# Designing a minibinder against a leucine rich repeat variant

The target is a leucine rich repeat variant from Actinomycetota.

Target sequence: MALTAIPADQLAAALREGEEASGSELFNLATSKDSKIRESLAARPDAPLSVLILLAQDSKSNVRKALAANPAVGIATSVLSILATDKDTDVVLALIENAATPAATLRVLLDHGKKNVRRAAESRLLVL

Starting binder sequence: SEEEREIAIALGFVRKQIKEGKYDEKEVRKFLKTSKKIVGKNEDLKKIIEELEKLLEEKEKKN

The predicted pose of the binder on its target:
Amino acid sequence: MALTAIPADQLAAALREGEEASGSELFNLATSKDSKIRESLAARPDAPLSVLILLAQDSKSNVRKALAANPAVGIATSVLSILATDKDTDVVLALIENAATPAATLRVLLDHGKKNVRRAAESRLLVL
Amino acid sequence: SEEEREIAIALGFVRKQIKEGKYDEKEVRKFLKTSKKIVGKNEDLKKIIEELEKLLEEKEKKN
């Protein structure tokens, strides 16, 4: 099934919203060479989506783990899908433990290649 | 879709950072590459990402 195209006027409005958003200073800090700064930004519940998207593919697993634990990640569909396929098992486990992670993401992880990930996802789904 | 709208907002953030010259080139390139994967077949978003790649190249040439 083909993806539905976003209408051009809605696209232009979204671009303007991003340019006018008050979080642009946080985005600059999210590109800091200091991974401790990036990690603290990943943990912020008020981090803008641009920061969340950037940090979802951060080179340091501690930054990605902090993002996986962030309550804001549950409403960021693109970030959820990236973190659910993270190569570092600890990042995926942190996502499973995050209360904001939706059941749909947990169900996808029932097919994960690692047994401990599958077990963790099963346990979370049982207590939902 | 809401995912496409969310990505467009993030692209607007990045466009502003490139224009203002306050960015890490490697990290912006990673962000744009990741965004291309996420947008899939959405040609409108892909064109915007490509425009941002061109803008980034222009900024890097002058630096």

All structures and binding outcomes here are computed predictions, not measurements.

## 1. R15→D

Problem: Is R15→D, in the binder's first helix, a replacement I'd regret ordering?

Solution: Probably; predicted binding gets far worse. R15 rests against target L15 and forms a salt bridge with target E19, whereas the variant cannot be placed reliably. Aspartate likely turns that attraction into repulsion. The starting design remains the current lead.

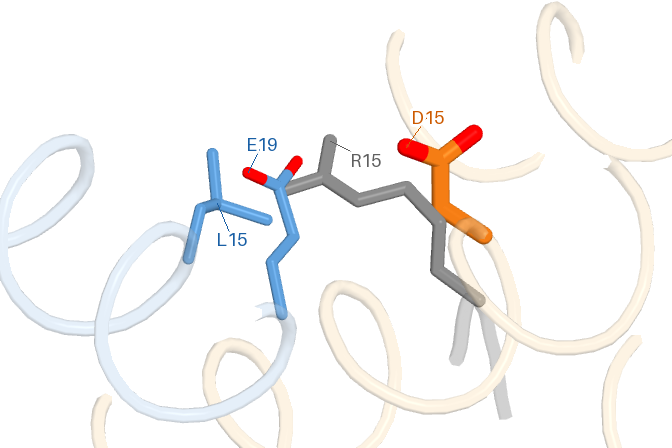
Binder R15→D beside target L15 and E19, with the old side chain gray, the new one orange and target residues blue. In every panel, a dashed line is a polar contact in that particular model; some don't hold up in repeat predictions, and the text doesn't count them.

## 2. N42→F

Problem: Does N42→F, in a binder loop, reduce the hold on the target?

Solution: No, the predicted hold is about the same. Asparagine only grazes target T4, while the larger phenylalanine lies against target L3 and T4. Elsewhere, binder F13 loses target G23. The extra packing brings no net benefit, so N42 stays.

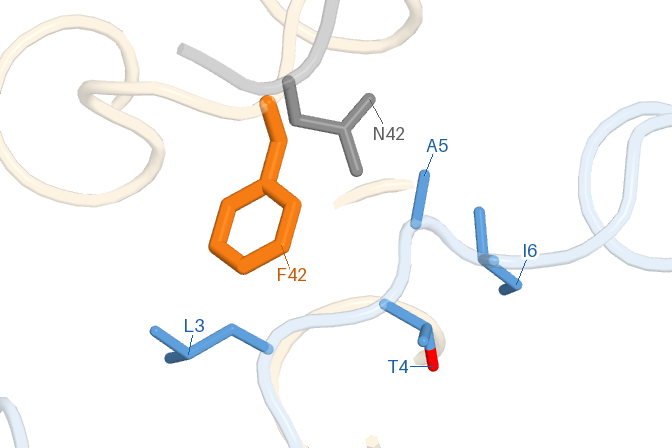
Binder N42→F with target L3, T4, A5 and I6.

## 3. E27→Q

Problem: Does E27→Q, in the second helix, make the binder stick better?

Solution: No, modelled binding stays roughly where it was. Glutamine keeps glutamate's contact with target T31 and adds target L54, while binder K37 takes over from I38 against target I82. The negative charge seems dispensable, and the current lead stands.

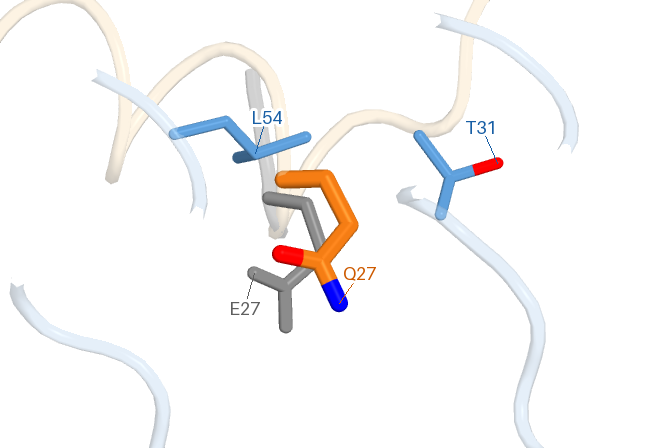
Binder E27→Q with target T31 and L54.

## 4. I9→H and G12→N

Problem: Would I regret ordering I9→H with G12→N in the binder's first helix?

Solution: Probably; binding is predicted to be far worse. In the current lead, I9 covers target A14, E17 and G18, and G12 lightly touches target L15, G18 and E19. The variant has no dependable bound arrangement and is dropped. Lost hydrophobic packing or crowding could be responsible, but the pair cannot tell us which.

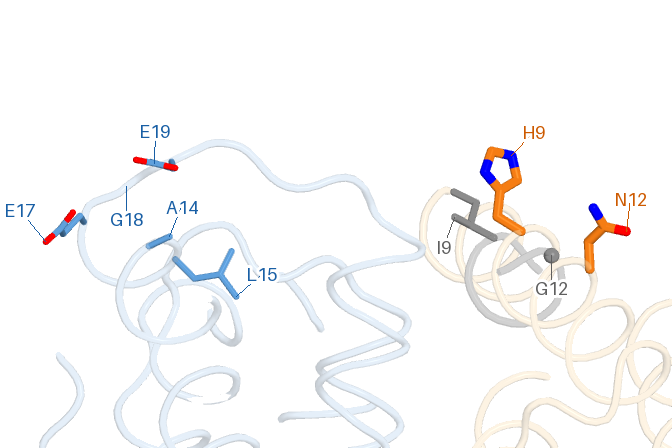
Binder I9→H and G12→N with target A14, L15, E17, G18 and E19.

## 5. D24→E

Problem: May I ask whether the loop replacement D24→E loosens the binder's hold?

Solution: No, the computed hold is essentially unaffected. Aspartate forms a salt bridge with target K33; the longer glutamate gives this up and just brushes target T31. That bridge appears to contribute little. The current lead keeps D24.

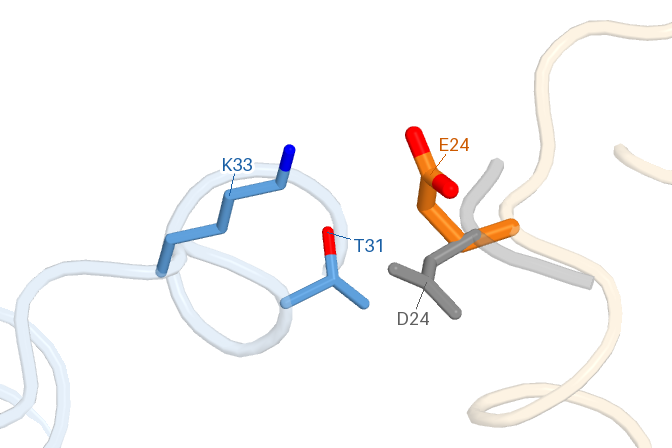
Binder D24→E with target T31 and K33.

## 6. E27→L

Problem: I'd appreciate your view: does E27→L, in the second helix, help the binder stick?

Solution: No, predicted binding hardly moves. Leucine leaves target T31 and only skims target D58 and S59. Binder E6 and I9 replace A10 against target S50, and binder F13 trades target G23 and S24 for T31. The contacts shift without evident gain, and leucine is not kept.

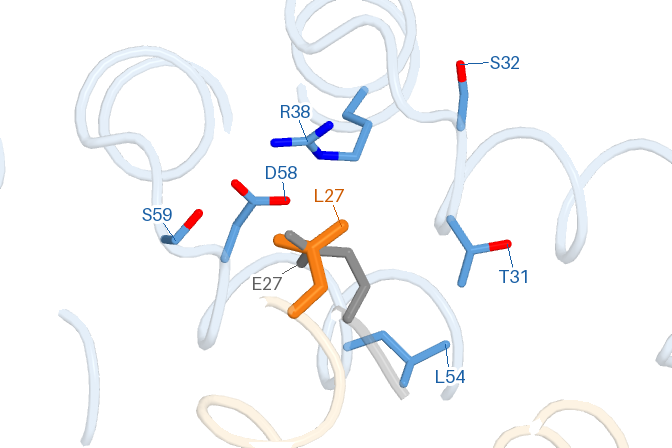
Binder E27→L with target T31, L54, D58 and S59.

## 7. A8→W

Problem: Is A8→W, in the binder's first helix, an order I'd regret?

Solution: Probably; expected binding falls sharply. Alanine makes light contact with target L11, A14 and L15, and with tryptophan no convincing complex emerges. Those neighbours are hydrophobic, but there is probably no room for so large a ring system. A8 stays.

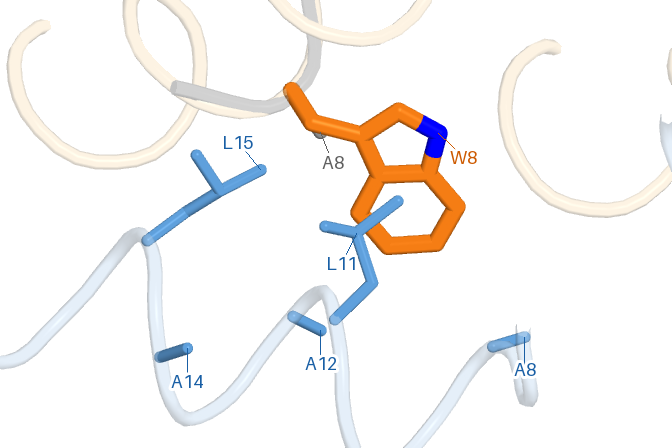
Binder A8→W with target L11, A14 and L15.

## 8. L11→F and R15→L

Problem: Do L11→F and R15→L, both in the first helix, reduce the binder's hold?

Solution: Yes, the predicted hold is greatly reduced. Binder L11 originally grazes target L15, while R15 contacts that leucine and pairs with target E19. The variant cannot be positioned with confidence and is set aside. Losing the salt bridge would fit the R15→D result, though the bulkier phenylalanine may also contribute.

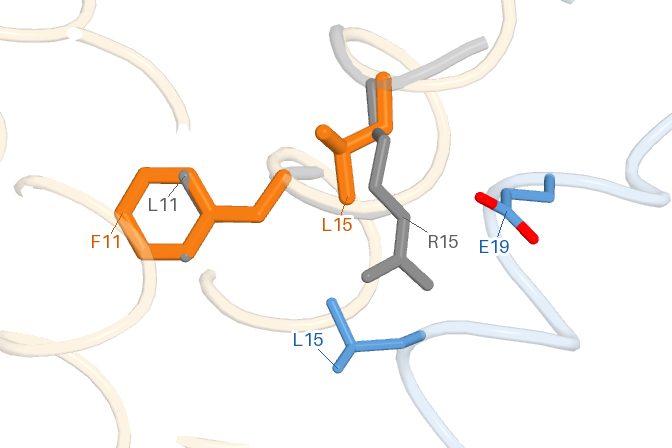
Binder L11→F and R15→L, laid onto the earlier design's pose, with target L15 and E19.

## 9. F13→N and K30→I

Problem: Does the binder stick better with F13→N in its first helix and K30→I in its second?

Solution: No, computed binding is much the same. F13 spans target G18, A21, G23 and S24, whereas asparagine meets target G18 and F27. Binder position 30 moves from target Q57 to S59. Binder E6 and I9 gain target S50, while V14, E27 and F31 each lose some packing. These changes may offset one another, and neither replacement is kept.

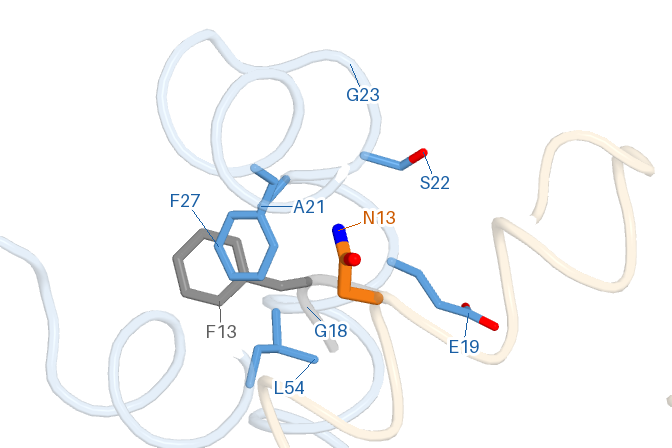
Binder F13→N with target G18, A21, G23 and F27.

## 10. G12→N

Problem: Would I regret ordering the binder with G12→N alone?

Solution: Probably; predicted binding is far worse. Glycine sits close to target L15, G18 and E19, and asparagine leaves no trustworthy placement. Having no side chain likely lets the first helix approach the target closely. This replacement suffices to explain variant 4, leaving the effect of I9→H unknown. G12 stays.

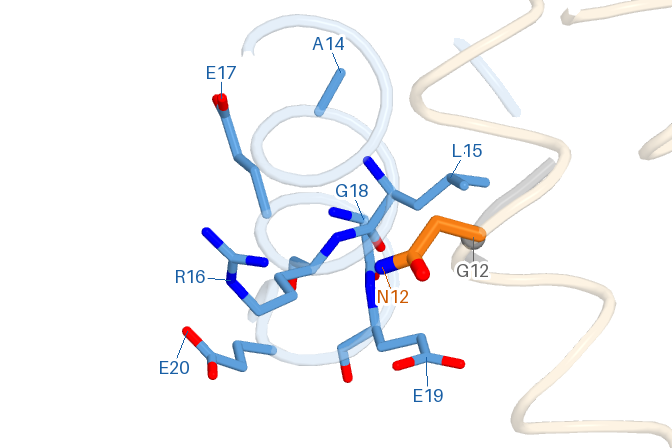
Binder G12→N, laid onto the earlier design's pose, with target A14 through E20.

## 11. E27→G

Problem: Does E27→G, in the second helix, weaken the binder's grip?

Solution: No, the modelled grip becomes firmer. Glutamate rests on target T31, while glycine barely reaches target T31 and L54. Binder D24 now settles against target T31, and binder F31 loses target L54. Since glutamine and leucine change little, removing the side chain may ease the fit, but the contacts do not clearly explain the gain. This variant becomes the current lead.

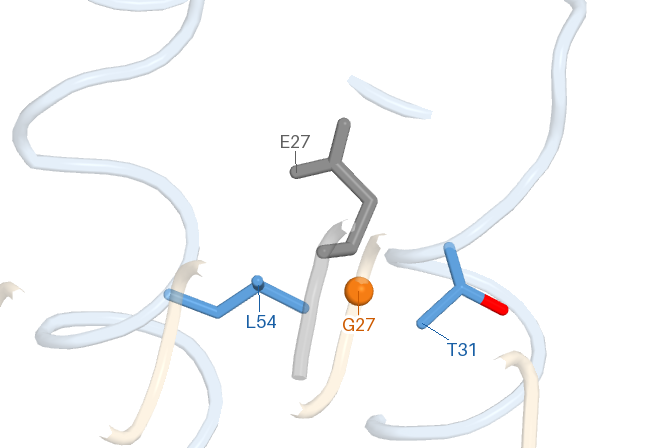
Binder E27→G with target T31 and L54.

## 12. Q17→R

Problem: In your view, does adding Q17→R to the first helix make the binder stick better?

Solution: No, it makes predicted binding worse. In the current lead, glutamine lightly touches target N28; arginine instead grazes target T31. Binder E6 gains target L49 and S50, but binder A10, V14 and D24 lose target S50, F27 and T31, respectively. The longer, charged side chain may unsettle this packing. Q17 stays.

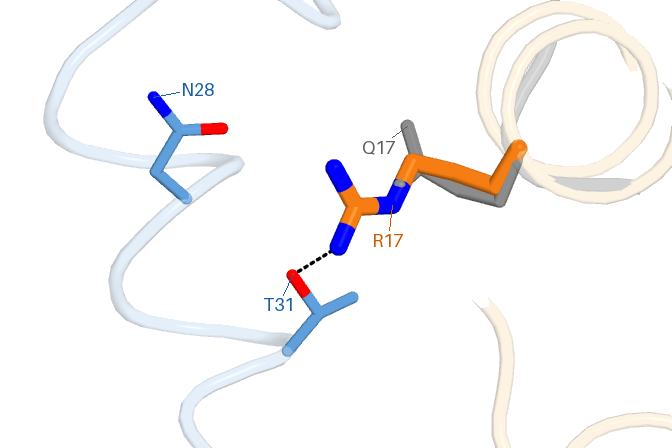
Binder Q17→R with target N28 and T31, the old binder laid onto the new pose.

## 13. F13→R

Problem: Is F13→R, in the binder's first helix, something I'd regret ordering?

Solution: No, it improves predicted binding. In the current lead, phenylalanine lies against target G18 and F27. Arginine keeps G18 and hydrogen-bonds to the backbone of target S22. Binder Q17 also gains a hydrogen bond to target N28, and binder D44 meets target L11. Arginine's long stem and polar tip plausibly combine packing with a reach that asparagine lacks. R13 joins G27 in the current lead.

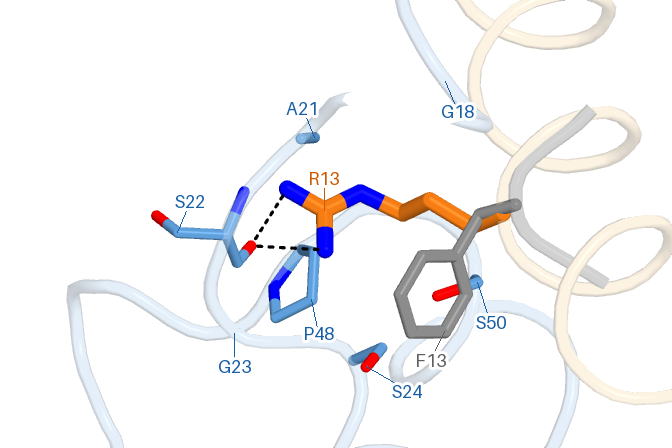
Binder F13→R with target G18, A21, S22 and P48.

## 14. E4→P and S35→T

Problem: Do E4→P, early in the first helix, and S35→T, in the second, reduce the binder's hold?

Solution: No, the predicted hold becomes firmer. Proline keeps glutamate's contact with target I6 and adds target L3, while threonine, like serine, only skims target I53. Binder E3 and V39 also reach target L3, and binder T34 meets target Q57. Proline is often tolerated at a helix's start, and its ring may suit this hydrophobic patch, but neither replacement is tested alone. Both enter the current lead.

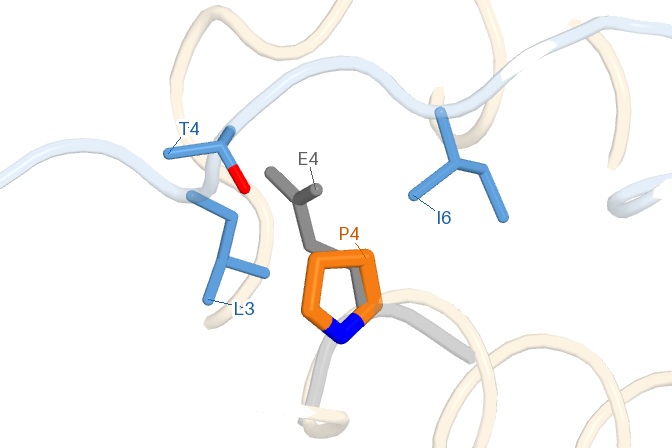
Binder E4→P with target L3, T4 and I6.

## 15. I7→F

Problem: Does I7→F, in the first helix, improve how well the binder sticks?

Solution: No, expected binding stays roughly level. Isoleucine touches target L3, and phenylalanine extends this to target L49 and I53. Binder A8 gains target A14, but binder E3 loses target L3 and its hydrogen bonding to target S78. The trade seems even, and I7 stays.

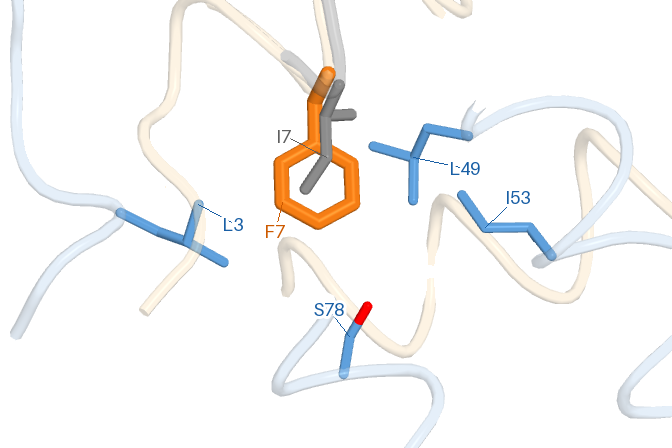
Binder I7→F with target L3, L49, I53 and S78.

## 16. I38→E

Problem: Would I regret ordering I38→E in the binder's second helix?

Solution: Probably; modelled binding gets far worse. Isoleucine nestles against target I53, S78 and I82, of which glutamate retains only S78. Binder T34 also loses its hydrogen bond to target Q57. A charge is likely costly on this largely hydrophobic patch, and the current lead keeps I38.

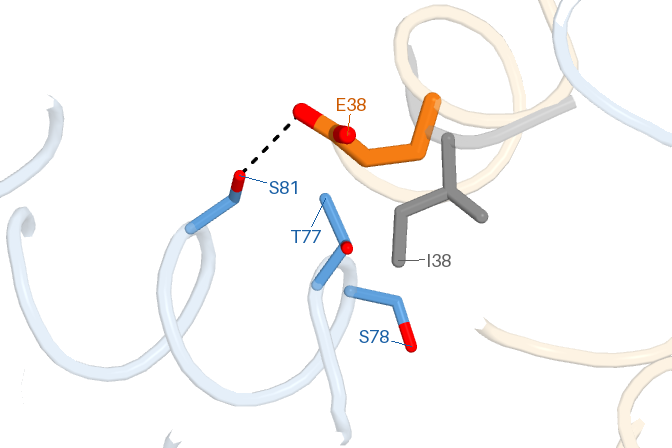
Binder I38→E with target T77, S78 and S81, the old binder laid onto the new pose.

## 17. K16→N

Problem: If you don't mind my asking, does K16→N, in the first helix, loosen the binder's hold?

Solution: No, the predicted hold is about the same. Both side chains lean on target E19, though binder P4 loses target L3. A positive charge seems unnecessary here, perhaps because binder R15 and K19 already pair with that glutamate. The replacement is not carried forward.

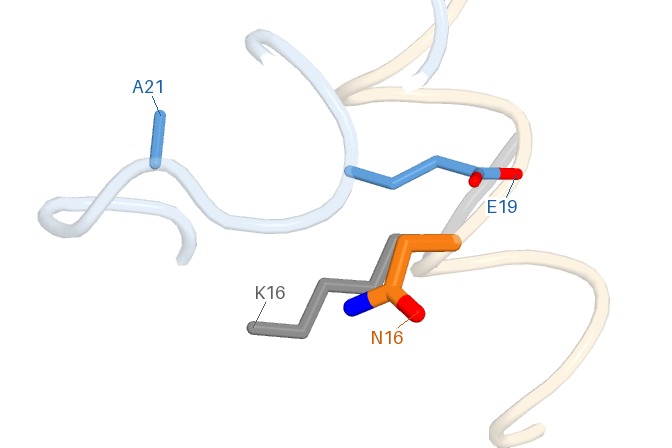
Binder K16→N with target E19 and A21.

## 18. D44→I

Problem: Does D44→I, in the third helix, make the binder stick better?

Solution: No, computed binding barely changes. Isoleucine keeps aspartate's contact with target L11 and adds target A8. Binder A8 and L45 gain target L11 as binder I48 loses it, and binder A8 also meets target A14. The packing seems mostly redistributed, and D44 stays.

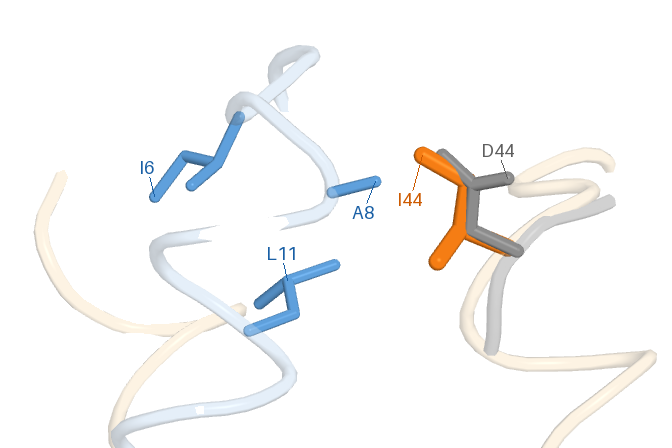
Binder D44→I with target I6, A8 and L11.

## 19. G12→N

Problem: Is G12→N something I'd regret ordering in the first helix of the current lead?

Solution: Probably; predicted binding is far worse. Where glycine only brushes target L15, G18 and E19, asparagine presses on L15 and E19 and hydrogen-bonds to the L15 backbone. Binder L45 gains target I6, but binder A10 loses target L49, and binder R13 loses target S22 and P48. The added side chain probably wedges the surfaces apart despite its own new contacts. G12 stays.

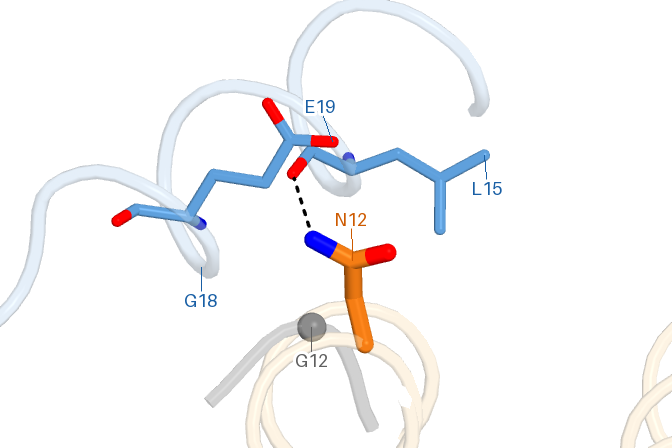
Binder G12→N with target L15, G18 and E19.

## The resulting design

The best design carries E4→P, F13→R, E27→G and S35→T. It is predicted to bind far better than the starting design, with a confidently modelled interface.

Final binder sequence: SEEPREIAIALGRVRKQIKEGKYDEKGVRKFLKTTKKIVGKNEDLKKIIEELEKLLEEKEKKN

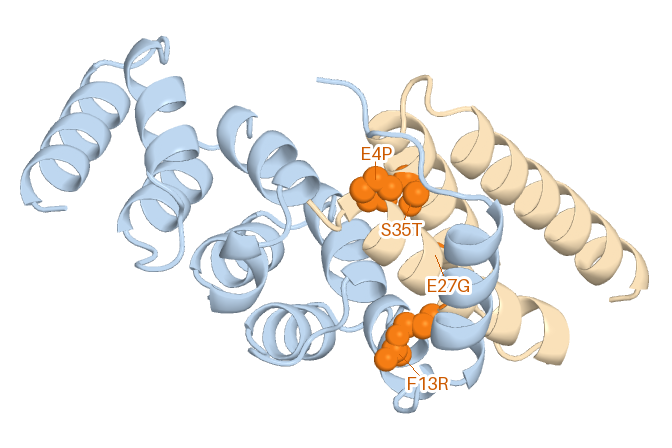
The whole final complex, with the target pale blue, the binder pale orange and side chains that differ from the start as orange spheres.

## What this target wants from a binder

The predictions favor a first helix that fits closely against target A14 through E19, with alanine at binder position 8, glycine at 12 and arginine at 15 to pair with target E19. Binder I9 supplies hydrophobic packing alongside. At binder position 13 they favor arginine, which reaches the target S22 backbone, and at 17 glutamine, which hydrogen-bonds to target N28.

In the binder's second helix, they favor glycine at 27 and hydrophobic I38 against target I53 and I82, with binder F31 and T34 adding further packing. Binder P4, against target L3 and I6, is favored together with binder T35, though their separate contributions are unknown.

The predictions argue against added bulk at binder positions 8 and 12, negative charge at 15 and 38, and arginine at 17. Extra hydrophobic contact at binder positions 7, 42 and 44 leaves predicted binding about the same, so a close fit appears to matter more than simply touching more of the target.